# Varying a minibinder against a GrpB family protein

The site on this GrpB family protein from *Saccharophagus degradans* posed a mixed chemical problem. Its helices and loops presented lysines and arginines close to leucines and aromatic rings, so a binder had to cover greasy surface while accommodating charged neighbors. Here a 72-residue minibinder was mutated, and each mutant was compared with the parent, the best design up to that point. All structures and binding outcomes were computed, and none was checked by experiment.

Target sequence: MYLYPYNPLWKDYFALEEALLRQHISCDIEIFHVGSTAVDGLVAKNCIDILGVVQSISEFDMHAGPLPAVGYTNRGEYGIKGRRYFVGERIEPSYKIHLHVFEKGHAQIQRHRNFVALMRADPKRVQALNNFKRLLSEQFPHNKGAYQQAKAPFYTQLLG

Starting binder: MSFVDVSSAEQEAAIRALFRDEPDLVAETIAEVRAQSRPANDPDPELTNEEQDRLLLALLPALDRTVARLRQ

In silico complex, binder last:
Amino acid sequence: MYLYPYNPLWKDYFALEEALLRQHISCDIEIFHVGSTAVDGLVAKNCIDILGVVQSISEFDMHAGPLPAVGYTNRGEYGIKGRRYFVGERIEPSYKIHLHVFEKGHAQIQRHRNFVALMRADPKRVQALNNFKRLLSEQFPHNKGAYQQAKAPFYTQLLG
Amino acid sequence: MSFVDVSSAEQEAAIRALFRDEPDLVAETIAEVRAQSRPANDPDPELTNEEQDRLLLALLPALDRTVARLRQ
Repeated sequence: MYLYPYNPLWKDYFALEEALLRQHISCDIEIFHVGSTAVDGLVAKNCIDILGVVQSISEFDMHAGPLPAVGYTNRGEYGIKGRRYFVGERIEPSYKIHLHVFEKGHAQIQRHRNFVALMRADPKRVQALNNFKRLLSEQFPHNKGAYQQAKAPFYTQLLG
Repeated sequence: MSFVDVSSAEQEAAIRALFRDEPDLVAETIAEVRAQSRPANDPDPELTNEEQDRLLLALLPALDRTVARLRQ
């Protein structure tokens, strides 16, 4: 999966997926845009991370049955106790989707939300990560356009 | 619009190459970040957006040290 400059359409993709989820999940759910695509200006993979917060995870399980039919593959807990993890992919426009659902009070809820808050609180963090990602990407010959626009080999930029 | 055409697997390889003088730091940080989001034995080498950003945030001090060393 490739890295892209911040894409303002990522907010629109999230809004479409939120609407689809609310249409097909009949229990109460809070839905948040999380992860890197939720941070304005941050270079990221074309993957929309979604956090769902429910009052009861067992009640969510009873109402999540429609999700596979709309492109959300159920991965269960996938190594995080108390999580319901779903993965999806859209073709046109192309993007991936990661949905994380937790019962209210789960520690992972604040982990997801605090990342976004941390990045939004200090634009220098966004700039630092973008510079780091750009520096690393310049090491690969098949990325010749971005390499030439960056104007230097990786170690030359570090020394410059 | 220009975009960075690098897979996460390629970016991880570049991280390991950049910090080859601190290979334990990189390996431990990757393992720690992955353990917070997926099963310990997950075969998928690709980092998620959040895993990658958390990894790079954790490595910023090491980058600063590397840059300072190369300027000497």

## V4D+D42E+D53V

Computed binding fell sharply. In the binder's N-terminal loop, Asp4 traded valine's backbone hydrogen bond with target Leu3 for a salt bridge to target Lys133. In helix 3, Val53 gave up aspartate's bonds to that lysine and target Ser36, while loop residue Glu42 lost the hydrogen bond to target Tyr78. The pose shifted, and no single mutation could be blamed.

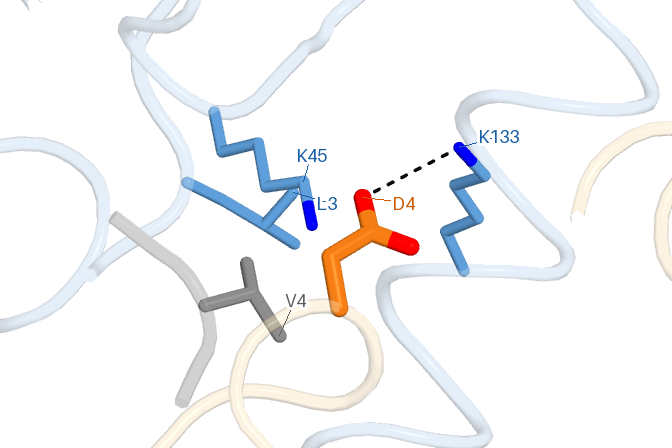
V4D near target Leu3, Lys45 and Lys133, with the old binder laid onto the new pose; the old side chain is gray, the new one orange and target residues blue. Only one of the repeated predictions is pictured each time, with dashes for its possible hydrogen bonds; the description keeps to bonds found in a majority of the models.

## L47I

This mutant was inferior by the score. Ile47, in the loop before helix 3, kept the backbone hydrogen bond to target Lys45, but binder Ser37, Arg38 and Pro39 lost contacts with target Arg83 and Tyr78. Branching closer to the backbone may have disturbed the loop's shape.

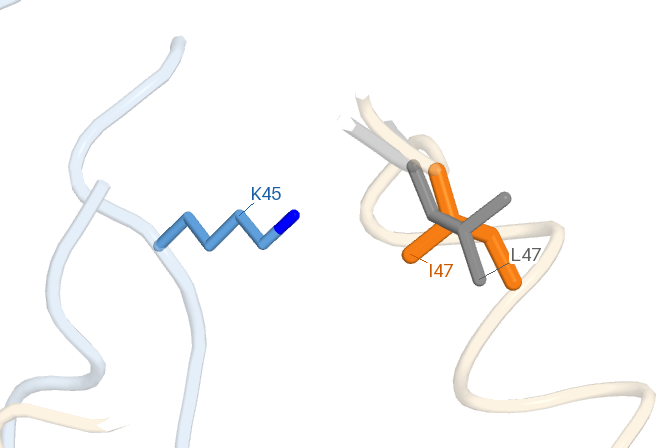
L47I beside target Lys45.

## L47N

The predicted loss was large. Asn47 only grazed target Lys45, the backbone hydrogen bond disappeared, and the binder adopted a different pose. Together with the isoleucine result, this suggested that leucine's shape and hydrophobicity helped position the loop.

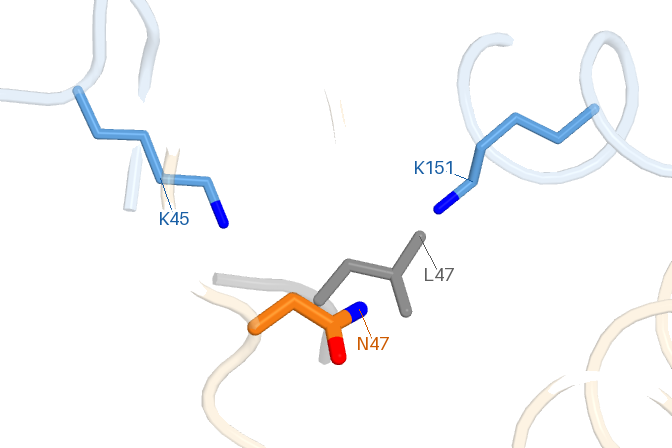
L47N with target Lys45 and Lys151.

## L57M

Computed binding was essentially unchanged, and the parent stayed. In helix 3, Leu57 had rested against target Met119, Arg125 and Leu129. Methionine retained the arginine and leucine contacts, apparently a fair exchange of one flexible hydrophobic side chain for another.

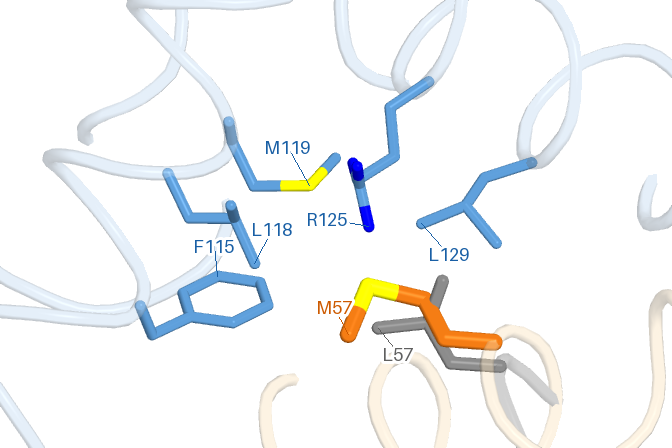
L57M among target Met119, Arg125 and Leu129.

## N49W

The calculation disfavored this mutant. Asn49, early in helix 3, had nestled against target Ser36, Ala44 and Lys45 and hydrogen-bonded to the lysine's backbone. Tryptophan kept only packing on Lys45, and the pose shifted. Its ring was probably too bulky for this polar niche.

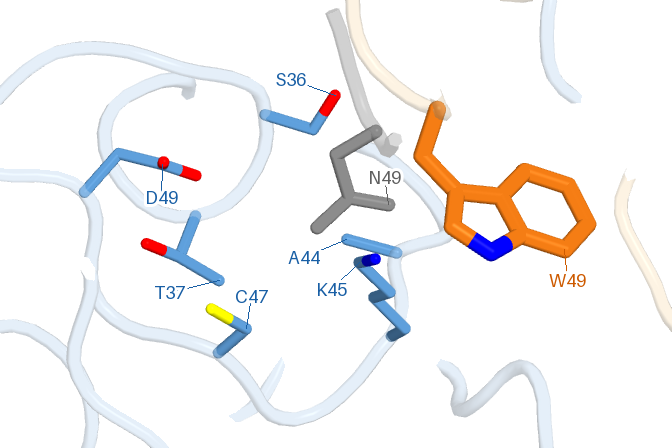
N49W near target Ser36, Ala44 and Lys45.

## V4I

Computed binding went up, and this mutant became the parent. Ile4 preserved valine's backbone hydrogen bond with target Leu3 and its packing on target Ser137, while adding packing on Leu3 and target Tyr147. The extra carbon plausibly filled space without disturbing the backbone pairing. Elsewhere, binder Leu18 reached target Leu159.

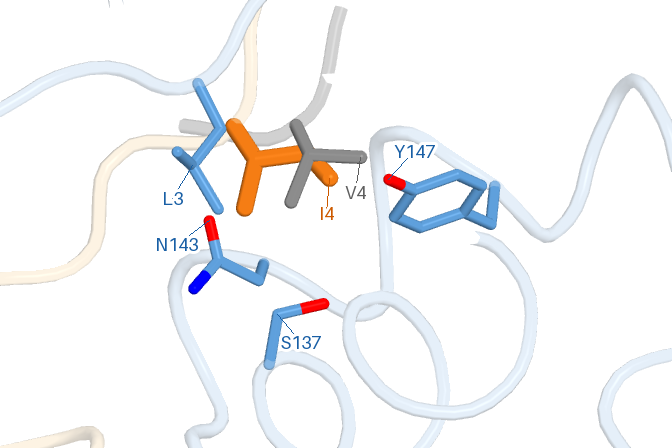
V4I with target Leu3, Ser137 and Tyr147.

## F3V+V6L+E50L

The score hardly distinguished this mutant from the parent, which was retained. In the N-terminal loop, Val3 lost phenylalanine's contact with target Tyr2, while Leu6 exchanged a backbone hydrogen bond to target Met1 for packing on target Leu136, Ser137 and Phe140. In helix 3, Leu50 forfeited glutamate's salt bridge to target Arg111. Gains and losses may have canceled.

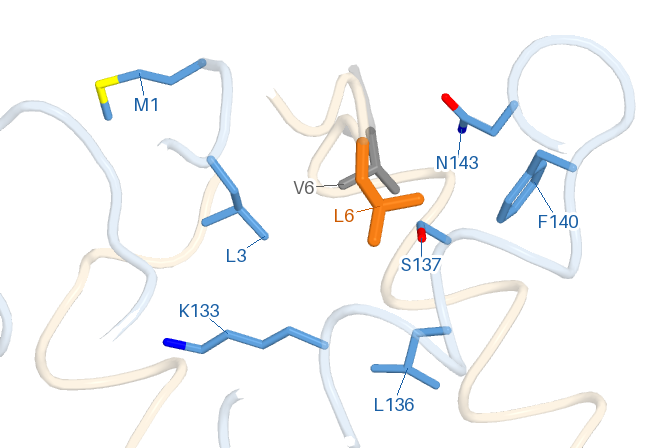
V6L near target Met1, Leu136, Ser137 and Phe140.

## R54H

This mutant was expected to be a weaker binder. Arg54 in helix 3 had hydrogen-bonded to the backbone of target Arg111, despite their like charges. Histidine packed on Arg111 and target Phe115 but lacked that bond, which perhaps mattered more than any relief of repulsion.

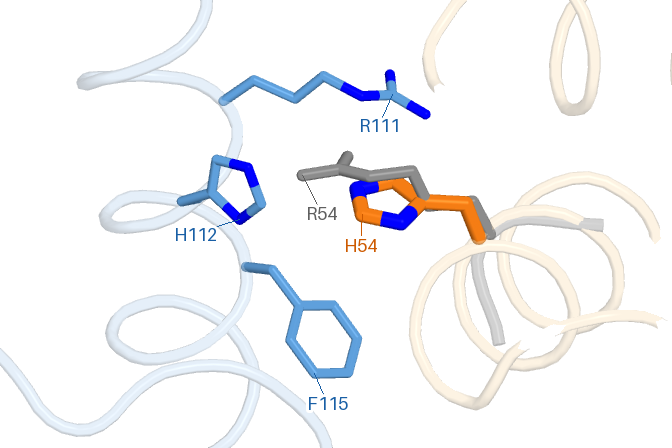
R54H beside target Arg111 and Phe115.

## E46D+E50D+R54W

Computed binding went down. Asp46, a shorter acid in the loop before helix 3, lost the salt bridge to target Lys45, whereas Asp50 kept the one to target Arg111. Trp54, like histidine, packed on target Arg111 and Phe115 without the backbone hydrogen bond. Either missing bond could have contributed.

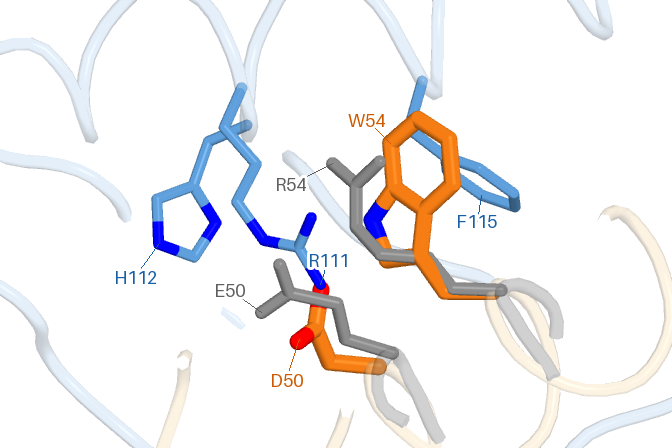
R54W and E50D near target Arg111, His112 and Phe115.

## D53N

The mutant was far inferior by the score. Asn53 still hydrogen-bonded to target Ser36 and packed on target Phe115 and Leu129, but the salt bridge to target Lys133 became an ordinary hydrogen bond. Because asparagine and aspartate are nearly the same shape, this comparison pointed to the negative charge as the important feature.

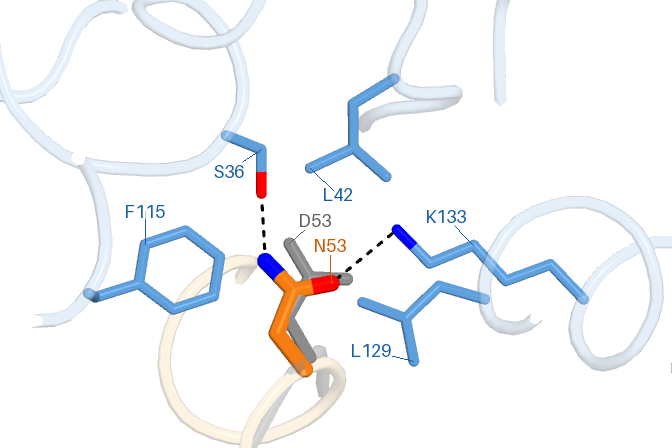
D53N with target Ser36, Phe115, Leu129 and Lys133.

## Q11N

A large predicted loss followed. Gln11 in helix 1 had only brushed target Leu136 and Phe140, and the shorter asparagine made no lasting contact. Binder Leu18 and Arg38 also left target Leu159 and Tyr78, respectively. These modest changes did not readily explain the size of the drop.

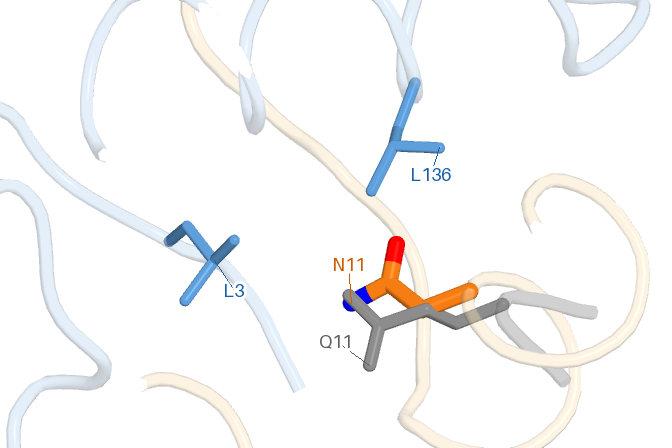
Q11N near target Leu3 and Leu136.

## S8L

The calculation disfavored the mutation. Ser8 in helix 1 had no persistent target contact in the parent, and leucine added packing on target Lys45. However, the pose shifted and binder Ile4 lost its backbone pairing with target Leu3, so the new contact may have come at the expense of existing ones.

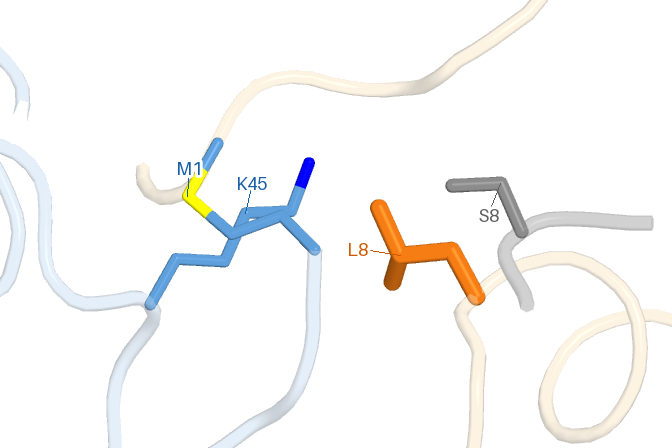
S8L beside target Met1 and Lys45.

## R38Q+E50G+R71N

Computed binding dropped steeply. Loop residue Gln38 lost arginine's packing on target Tyr78, and neighboring binder residues lost contacts too. Gly50 removed the salt bridge to target Arg111 and may have destabilized helix 3, as glycine often does in helices. Position 71, at that helix's end, stayed clear of the target before and after. The individual effects could not be separated.

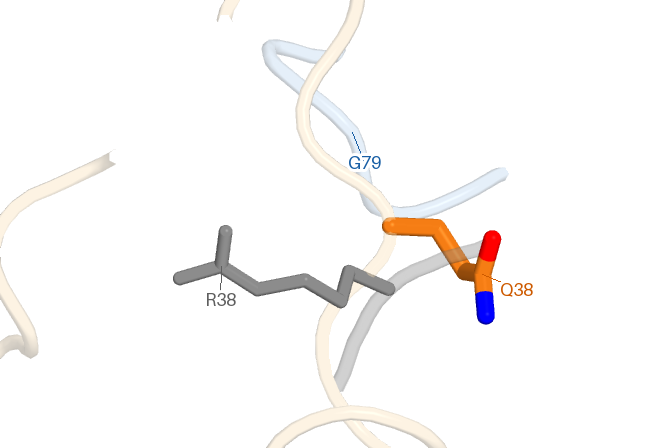
R38Q near target Gly79, with the old binder laid onto the new pose.

## D53Y

This mutant was strongly disfavored by the calculation. No reliable binding arrangement emerged, so the tyrosine's contacts could not be interpreted. A large neutral ring presumably made a poor substitute for a small acid between target Ser36 and Lys133.

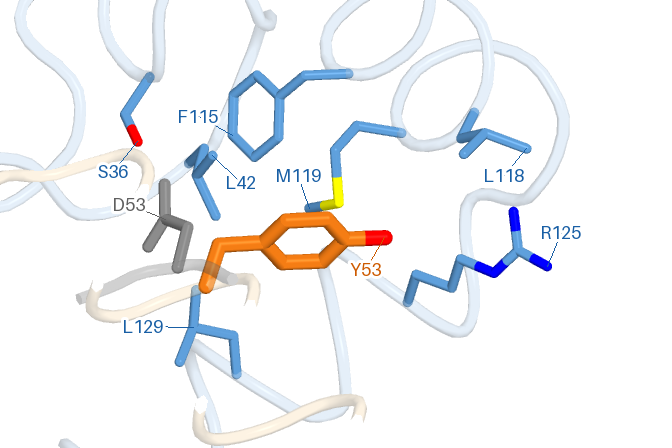
D53Y with target Ser36, Phe115 and Leu129.

## E46Q+E50V+L57F

The result was a predicted loss. Gln46 and Val50 gave up the salt bridges to target Lys45 and Arg111, respectively. Phe57 remained in a largely hydrophobic patch, gaining target Leu118 and losing target Leu129. Binder Ile4 also lost its backbone pairing, so the outcome could not be pinned on the charges or the ring.

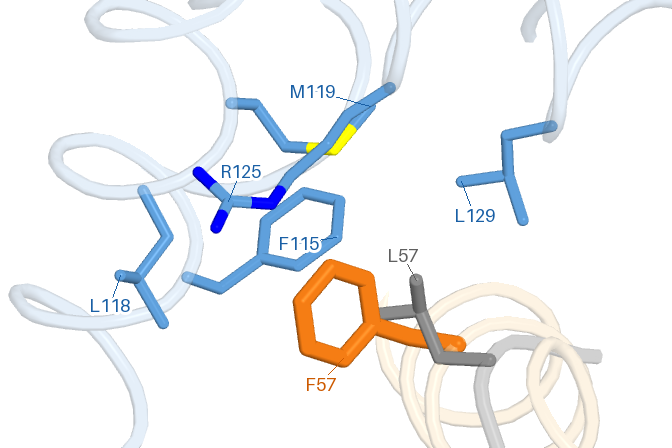
L57F among target Phe115, Leu118, Met119, Arg125 and Leu129.

## I4V+S7P+D53N

This mutant was expected to bind much more weakly. Val4 lost the pairing with target Leu3, and Pro7, just before helix 1, lost serine's faint contact with target Met1. Asn53 again offered only a hydrogen bond in place of the salt bridge to target Lys133. Given its effect alone, D53N could have accounted for much of the decline.

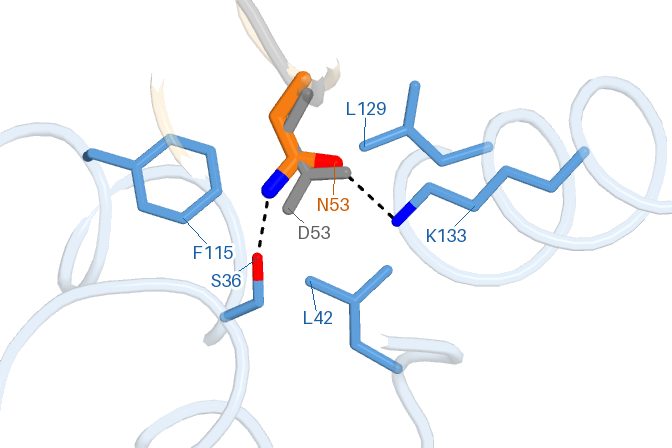
D53N near target Ser36, Phe115 and Lys133.

## L63M

The mutant was inferior by the score. Met63 in helix 3 kept leucine's packing on target Phe132 and added target Leu158, while binder Leu18 lost target Leu159. This trade offered no clear explanation for the result.

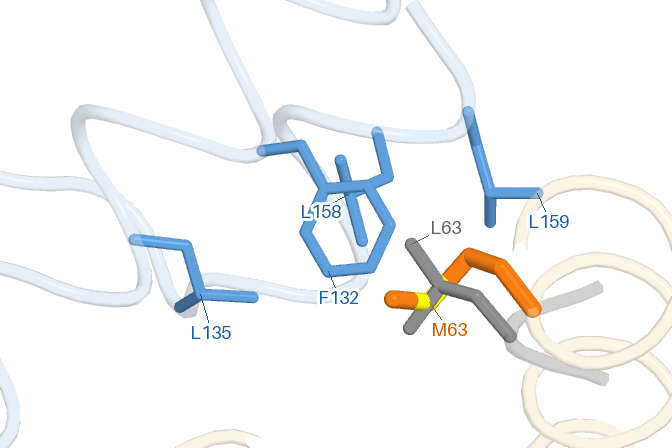
L63M with target Phe132, Leu158 and Leu159.

## Q52E+R54H+L56F

Computed binding rose sharply, and this mutant became the parent. All three mutations lay in helix 3. Glu52 left glutamine's contact with target Leu3, formed a salt bridge to target Lys45 and packed on target Leu136. Phe56 kept leucine's contact with target Phe132 but exchanged target Lys133 and Leu136 for Ala128 and Leu129. His54 packed on target Arg111 without arginine's hydrogen bond.

The pose shifted, and binder Ile4 moved from target Leu3 to target Arg125 and Ala128. Since R54H alone had been disfavored, the new charge pair, the aromatic packing or both seemed the likelier source of the gain.

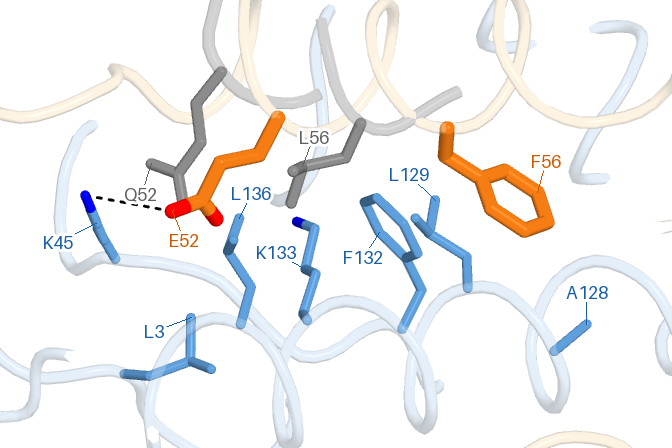
L56F and Q52E with target Lys45, Ala128, Leu129, Phe132 and Leu136.

## I4V+E52Q+F56L

These reversions brought a large predicted loss. Gln52 lost the salt bridge to target Lys45, Leu56 no longer reached target Ala128, and Val4 returned to target Ser137. As the pose shifted, binder Asp5 and Ser8 lost their bonds to target Lys124 and Asn131, respectively. His54 was evidently insufficient by itself, although the three reverted positions could not be ranked.

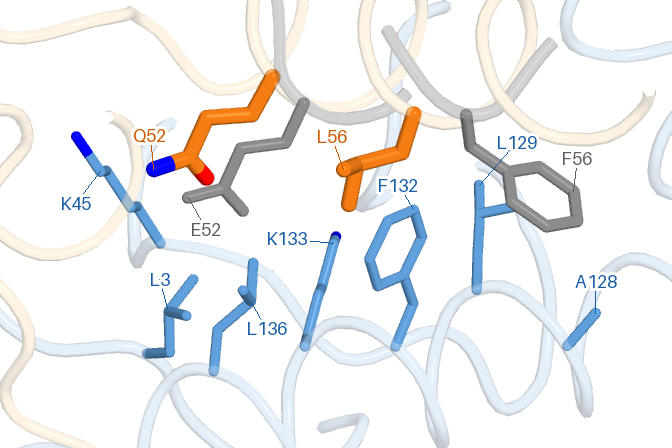
F56L and E52Q with target Lys45, Ala128, Leu129, Phe132 and Leu136.

## The resulting design

The best design carried V4I+Q52E+R54H+L56F. It was far superior to the start by the score, and its interface was predicted with confidence.

Final binder: MSFIDVSSAEQEAAIRALFRDEPDLVAETIAEVRAQSRPANDPDPELTNEEEDHLFLALLPALDRTVARLRQ

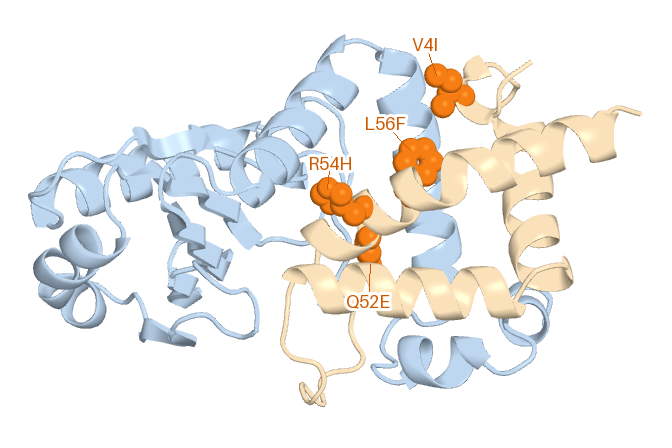
The whole final complex, with the target pale blue, the binder pale orange and side chains that differ from the start as orange spheres.

## What the predictions favored at this site

The predictions favored acids facing the target's basic residues. The clearest case was binder Asp53, bonded to target Ser36 and Lys133, where even asparagine was costly. Binder Glu46 and Glu52 paired with target Lys45, and Glu50 with target Arg111, but these were only changed in combinations, and one mutant lacking Glu50 held level.

Hydrophobic side chains covered the target helix bearing Ala128, Leu129, Phe132 and Leu136. Binder Phe56 lay there with Ile15, Phe19, Leu55 and Leu59, the last four untested. Isoleucine was favored over valine at binder position 4, though that comparison preceded its move to new partners. Position 57 accepted leucine or methionine.

The calculations also favored keeping binder Leu47 and the compact, polar Asn49, both bonded to target Lys45, along with Gln11. The binder loop around Arg38 lost contact with target Tyr78 in several disfavored mutants. Changes to avoid included neutral residues at position 53, tryptophan at 49, leucine at 8, methionine at 63, and histidine at 54 on its own. Added contacts did not guarantee a predicted gain, especially when existing hydrogen bonds were lost.